# A minibinder interface on the small subunit of exodeoxyribonuclease 7

A leucine just beyond a short loop marks this site on the small subunit of exodeoxyribonuclease 7 from Eubacteriales. Charged residues flank it, and a methionine and aromatic side chains lie nearby on the adjoining helices. All structures and outcomes here are model predictions, and experiments might show otherwise.

Target sequence: MAEKKTKTIEENMIRLNEINNLMGDSSIKLEESFKLYKEGVELVEKCKKQLADVEKQIVILEEQGNKNE

Starting binder, an 84-residue helical design: SVAAAARRVDGAFDRMRRAVEAGDVDGLRAAIRESRRLLREFVRELLREVDPEARRTPIFQILRQNVRQKFQAIELYERIARSN

Predicted complex (target, then binder):
Amino acid sequence: MAEKKTKTIEENMIRLNEINNLMGDSSIKLEESFKLYKEGVELVEKCKKQLADVEKQIVILEEQGNKNE
Amino acid sequence: SVAAAARRVDGAFDRMRRAVEAGDVDGLRAAIRESRRLLREFVRELLREVDPEARRTPIFQILRQNVRQKFQAIELYERIARSN
Repeated sequence: MAEKKTKTIEENMIRLNEINNLMGDSSIKLEESFKLYKEGVELVEKCKKQLADVEKQIVILEEQGNKNE
Repeated sequence: SVAAAARRVDGAFDRMRRAVEAGDVDGLRAAIRESRRLLREFVRELLREVDPEARRTPIFQILRQNVRQKFQAIELYERIARSN
């Protein structure tokens, strides 16, 4: 879980940075800019879901990992 | 679709560029009118699809800036048309 989450989130963050740079090009065609916008929105939502899943697992492990519980 | 609207804007911009290169003032004025109409339609379709909260995101702000630059480019083409 943690290795897959870290690896996947890092890859998505790298792509988001690339998207920001490409969209910042003042000569970009409007269709390409909108296509990159849509991809960026999907990546942000994917990252949010991945972080939420990790937070749920952390809470579960903390509740289970208490030595007396 | 919003993507189709974007393609139509890009096509109209290509027509403005070509009209300037050809010295075709009547063609330029027609392409300016079309570019403005199509860009306004793109904006309407975009705003129908994107809710107000999503409009506050940084990635949407970059797209908004691109649209603003397209309106500014139309103004520059208008100045070229008046000079010829």

Each step mutates the binder and is compared with the incumbent, the best design so far.

## The faces around the target's L30 and Y37

Under A6L+D14S, predicted binding is far worse. In helix 1, A6 lies against the target's L30 and E31, while D14 forms a salt bridge with the target's K29. The variant cannot be placed reliably. Leucine may crowd a close fit, and serine gives up the charge pairing, but their effects cannot be separated.

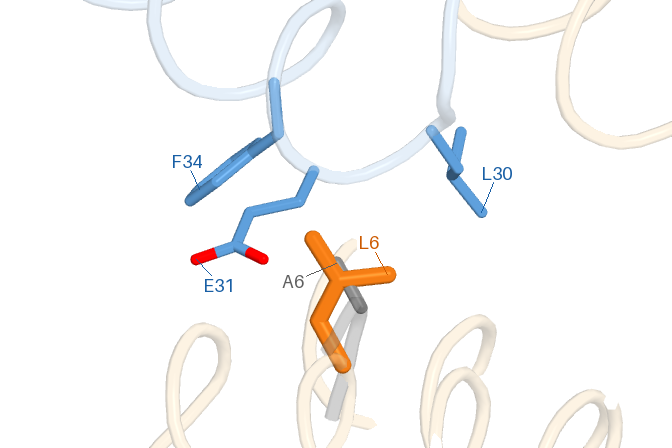
A6L beside the target's L30, E31 and F34, with the old side chain gray, the new one orange and target residues blue. Each close-up shows one of several predicted models, with close polar atoms joined by dashes; the text counts only contacts that most of the models share.

Consider next L39K+L63Q, which is predicted to hurt binding. L39 in helix 2 only grazes the target's L30, whereas L63 in helix 4 nestles against the target's S33, F34 and Y37. No dependable pose emerges. Both replacements are polar, and glutamine probably suits that aromatic surface poorly.

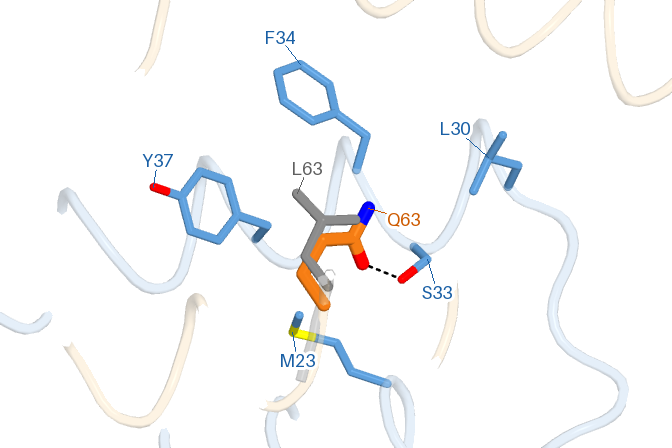
L63Q with the target's M23, L30, S33, F34 and Y37.

## Helix 4 and the target's loop

In terms of predicted binding, L76G improves on the incumbent. Neither residue at this helix 4 position keeps contact with the target, although the binder's Q69 now meets the target's S26. A subtle adjustment of the helix is possible, but the contacts do not establish a cause. L76G is carried forward.

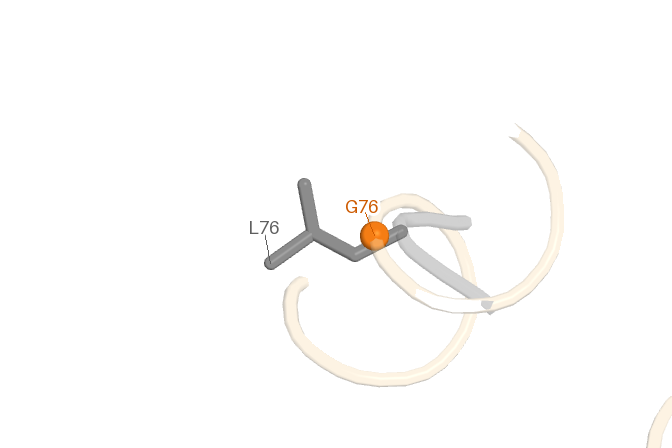
L76G, with no target residue close enough to draw.

The model suggests that D10E+E49R+I62N+N66L greatly hinders recognition. E10 preserves the aspartate's hydrogen bonds to the target backbone at L30 and E31, but no longer fits against K29 and L30. Position 49 stays out of contact. N62 still touches the target's M23 and now hydrogen-bonds to N20. L66 trades hydrogen bonds with the target's M23 backbone and S33 for contact with I28 and L30.

The binder also loses D14's salt bridge, Q69's contact and K70's hydrogen bond to the target's I28 backbone. Longer side chains at 10 and 66 may disturb the fit along the loop.

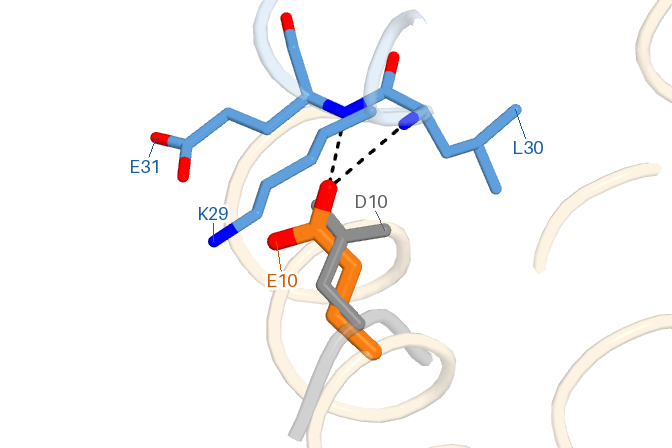
D10E beside the target's K29, L30 and E31.

Under I62M+L63A, computed binding is worse. M62 retains the target's M23 but loses N20. A63 merely brushes the target's M23 and Y37, giving up the leucine's hold on S33 and F34. Alanine plausibly leaves this hydrophobic space underfilled, although the methionine may contribute.

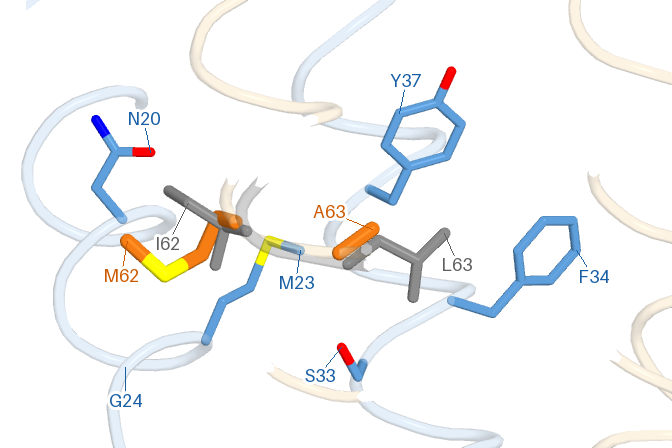
I62M+L63A with the target's N20, M23, S33, F34 and Y37.

Consider N66V+Q69R, which is predicted to help binding. V66 replaces the asparagine's hydrogen bonds with nonpolar contact against the target's M23 and S33. R69 leaves the target's S26 and hydrogen-bonds to the M23 backbone, while the binder's L63 takes over from I59 against M23. Compact valine may fill the space while the long arginine satisfies the backbone in asparagine's stead. The pair joins the incumbent.

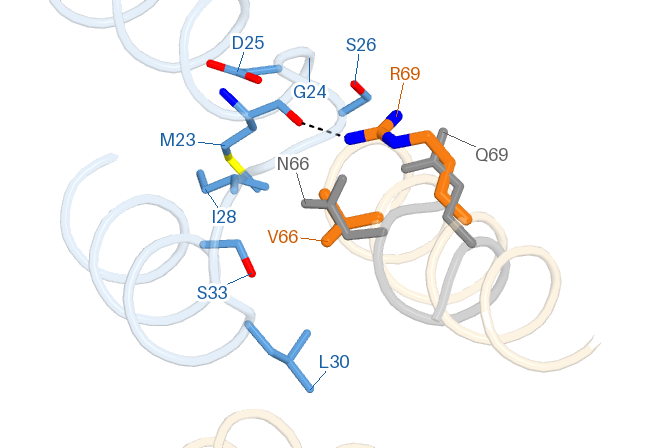
N66V+Q69R near the target's M23, G24, D25, S26 and S33.

## The hydrophobic patch

In terms of predicted binding, V9I+L39Y+F42Y+F60R falls far behind the incumbent. V9 and F42 enclose the target's L30, with L39 at the margin, and F60 rests on the target's Y37. The variant has no trustworthy placement. Added bulk and hydroxyl groups around the leucine, or the loss of aromatic packing at 60, could be responsible.

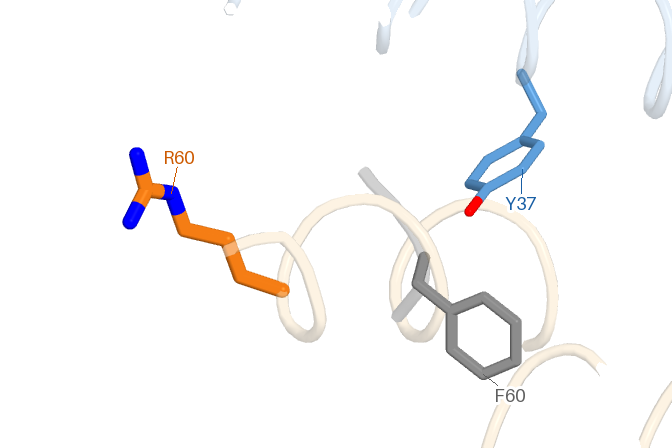
F60R by the target's Y37, with the variant laid onto the earlier pose.

The model suggests that A6T+K70A strongly impairs recognition. T6 keeps the alanine's contacts and also reaches the target's F34, while A70 cannot supply the lysine's hydrogen bond to the target's I28 backbone. The binder shifts, and I59 replaces V66 against the target's M23. Branched threonine may wedge the surfaces apart, or the lysine may be needed as an anchor.

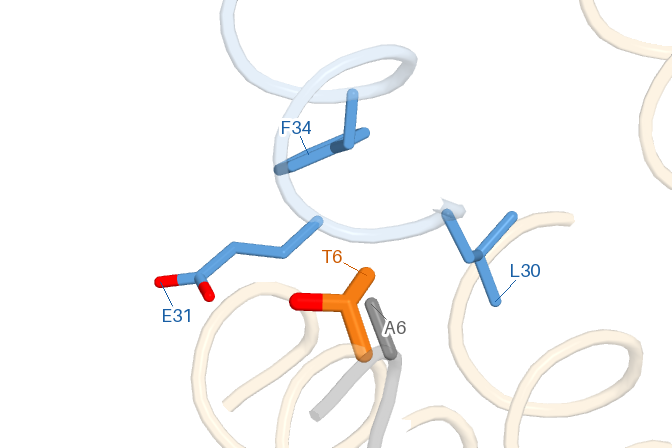
A6T with the target's L30, E31 and F34.

Under A6E+F42A, predicted binding is much worse. Both original residues touch the target's L30, and the variant's position is uncertain. Glutamate would bring negative charge close to the target's E31, while removing the phenyl ring would open one wall of the pocket around L30.

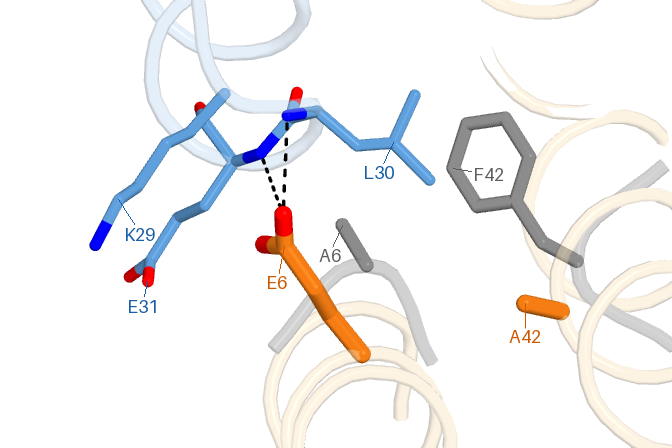
A6E+F42A near the target's K29, L30 and E31.

Consider L46A+F60I+V66P+V67I, which is expected to hurt binding severely. In the incumbent, L46 covers the target's F34, F60 its Y37, and V66 its M23 and S33, while V67 skims L30. No reliable complex is obtained. The smaller residues at 46 and 60 probably uncover the aromatics, and proline may kink helix 4.

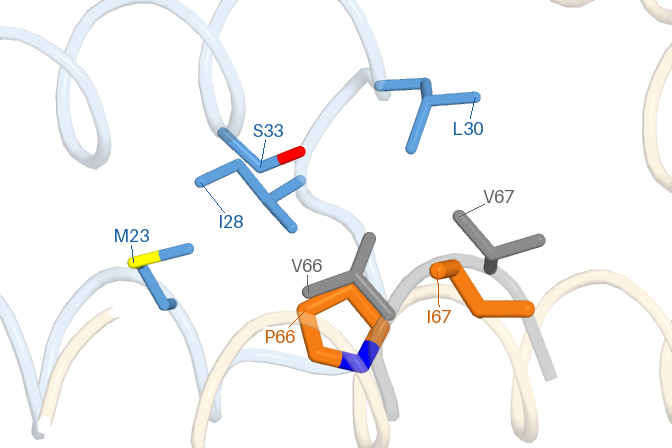
V66P+V67I with the target's M23, I28, L30 and S33.

In terms of computed binding, A6Y+V66F is a large setback. Aromatic rings replace small side chains facing the target's L30 and E31 at position 6, and M23 and S33 at position 66. The model finds no convincing pose, consistent with too little room at either or both sites.

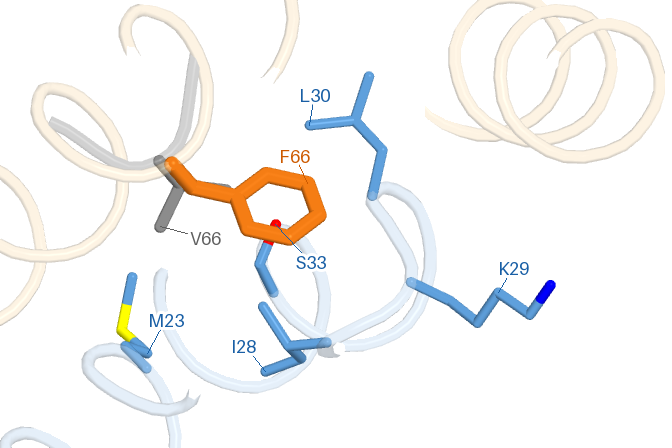
V66F near the target's M23, I28, L30 and S33, with the variant laid onto the earlier pose.

## The periphery and the contact face

The model suggests that E75D leaves recognition about the same. The mutation shortens a helix 4 side chain while preserving its charge, and neither form engages the target steadily. The incumbent stands.

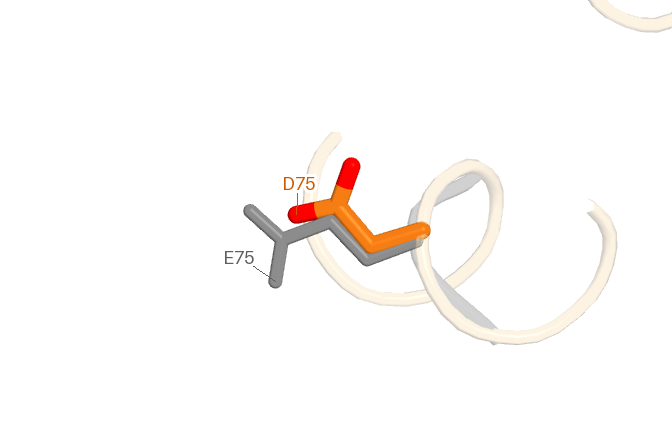
E75D, with no target residue within drawing range.

Under A3I+R7I+L63R+V66M, predicted binding is far poorer. A3 lightly touches the target's E31 and F34, R7 pairs with E31's charge, and L63 and V66 adjoin the target's M23 and S33. The variant's pose is unresolved. It removes a salt bridge, enlarges small residues and introduces charge into the hydrophobic centre, any of which could matter.

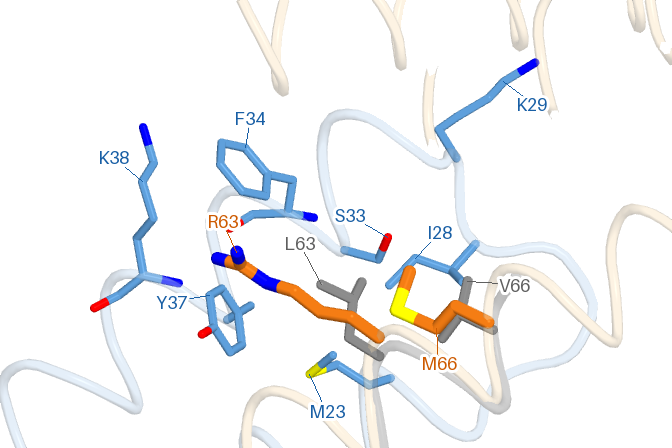
L63R+V66M near the target's M23, S33, F34 and Y37, with the variant laid onto the earlier pose.

Consider D14L+L63Q, which is predicted to weaken binding greatly. The salt bridge to the target's K29 disappears, as does the leucine's packing against M23, S33, F34 and Y37. Neither replacement holds a contact, the binder moves, and V66 leaves the target's M23. Polar and hydrophobic anchors appear to be lost together.

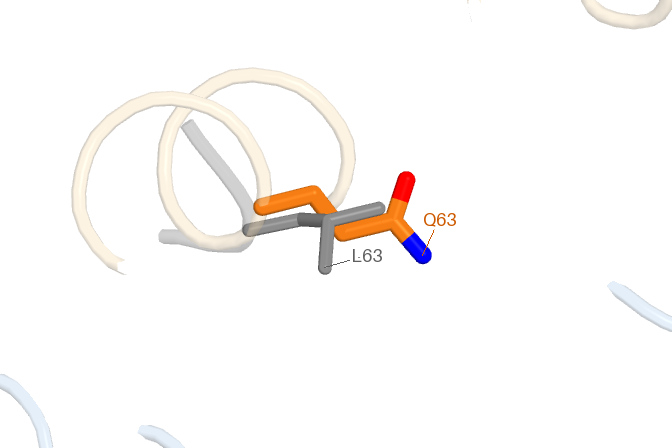
L63Q, with the old binder laid onto the new pose and no target residue close enough to draw.

In terms of predicted binding, D51P is neither a clear gain nor a clear loss. The position has no lasting target contact before or after, and its loop probably accommodates proline more readily than a helix would. The mutation is not retained.

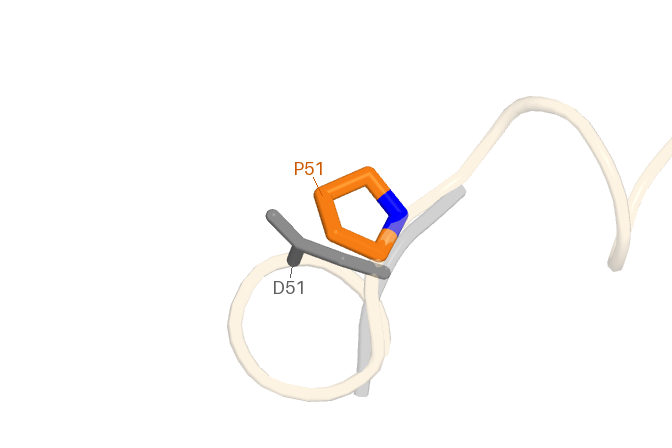
D51P, with no target residue near enough to show.

The model suggests that R17E+E45L+I62A+Q65R enhances recognition. Positions 17 and 45 remain clear of the target. A62 keeps the target's M23 but relinquishes N20, which R65 now just reaches, and the binder's A3 settles against the target's F34. Contact between position 62 and N20 thus seems dispensable, but these small changes do not explain the gain or single out a mutation. The set is retained.

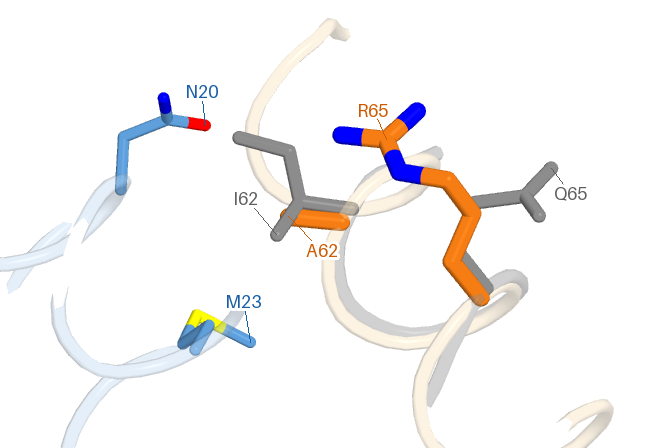
I62A+Q65R with the target's N20 and M23.

## The assembled interface

The best design carries R17E+E45L+I62A+Q65R+N66V+Q69R+L76G and is predicted to bind far better than the start. In its confidently modelled interface, V66 also touches the target's I28, and R69 lies along the target's G24, hydrogen-bonding to the backbone of M23 and D25.

Final sequence: SVAAAARRVDGAFDRMERAVEAGDVDGLRAAIRESRRLLREFVRLLLREVDPEARRTPIFQALRRVVRRKFQAIEGYERIARSN

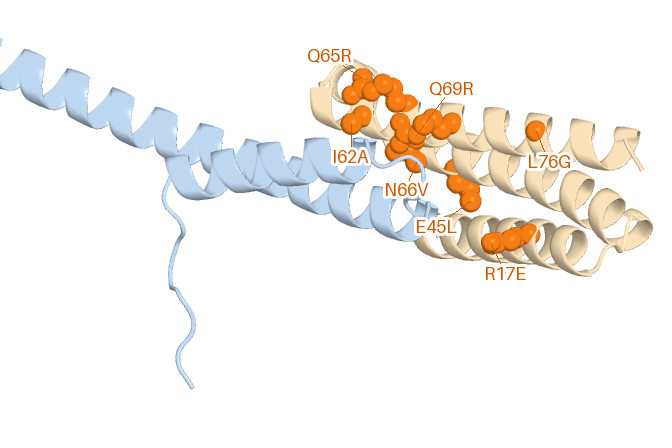
The final complex, with the target pale blue, the binder pale orange and side chains that differ from the start as orange spheres.

## What the target wants

The predictions favor a close hydrophobic fit bordered by polar anchors, although most evidence comes from combined mutations. The target's L30 is enclosed by the binder's small A6, aliphatic V9 and aromatic F42. Its F34 takes nonpolar contacts from V2, A3 and L46, and its Y37 from I59 and F60. Leucine at binder position 63 bridges both rings and the target's M23, beside compact valine at 66, while alanine suffices at 62.

At the border, the predictions favor the binder's R7 and D14 opposite the target's E31 and K29, with D10, R69 and K70 hydrogen-bonding to the target backbone in and around the loop. They disfavor designs that enlarge position 6, put a residue larger than valine or a proline at 66, make 63 small or polar, or strip away these polar anchors.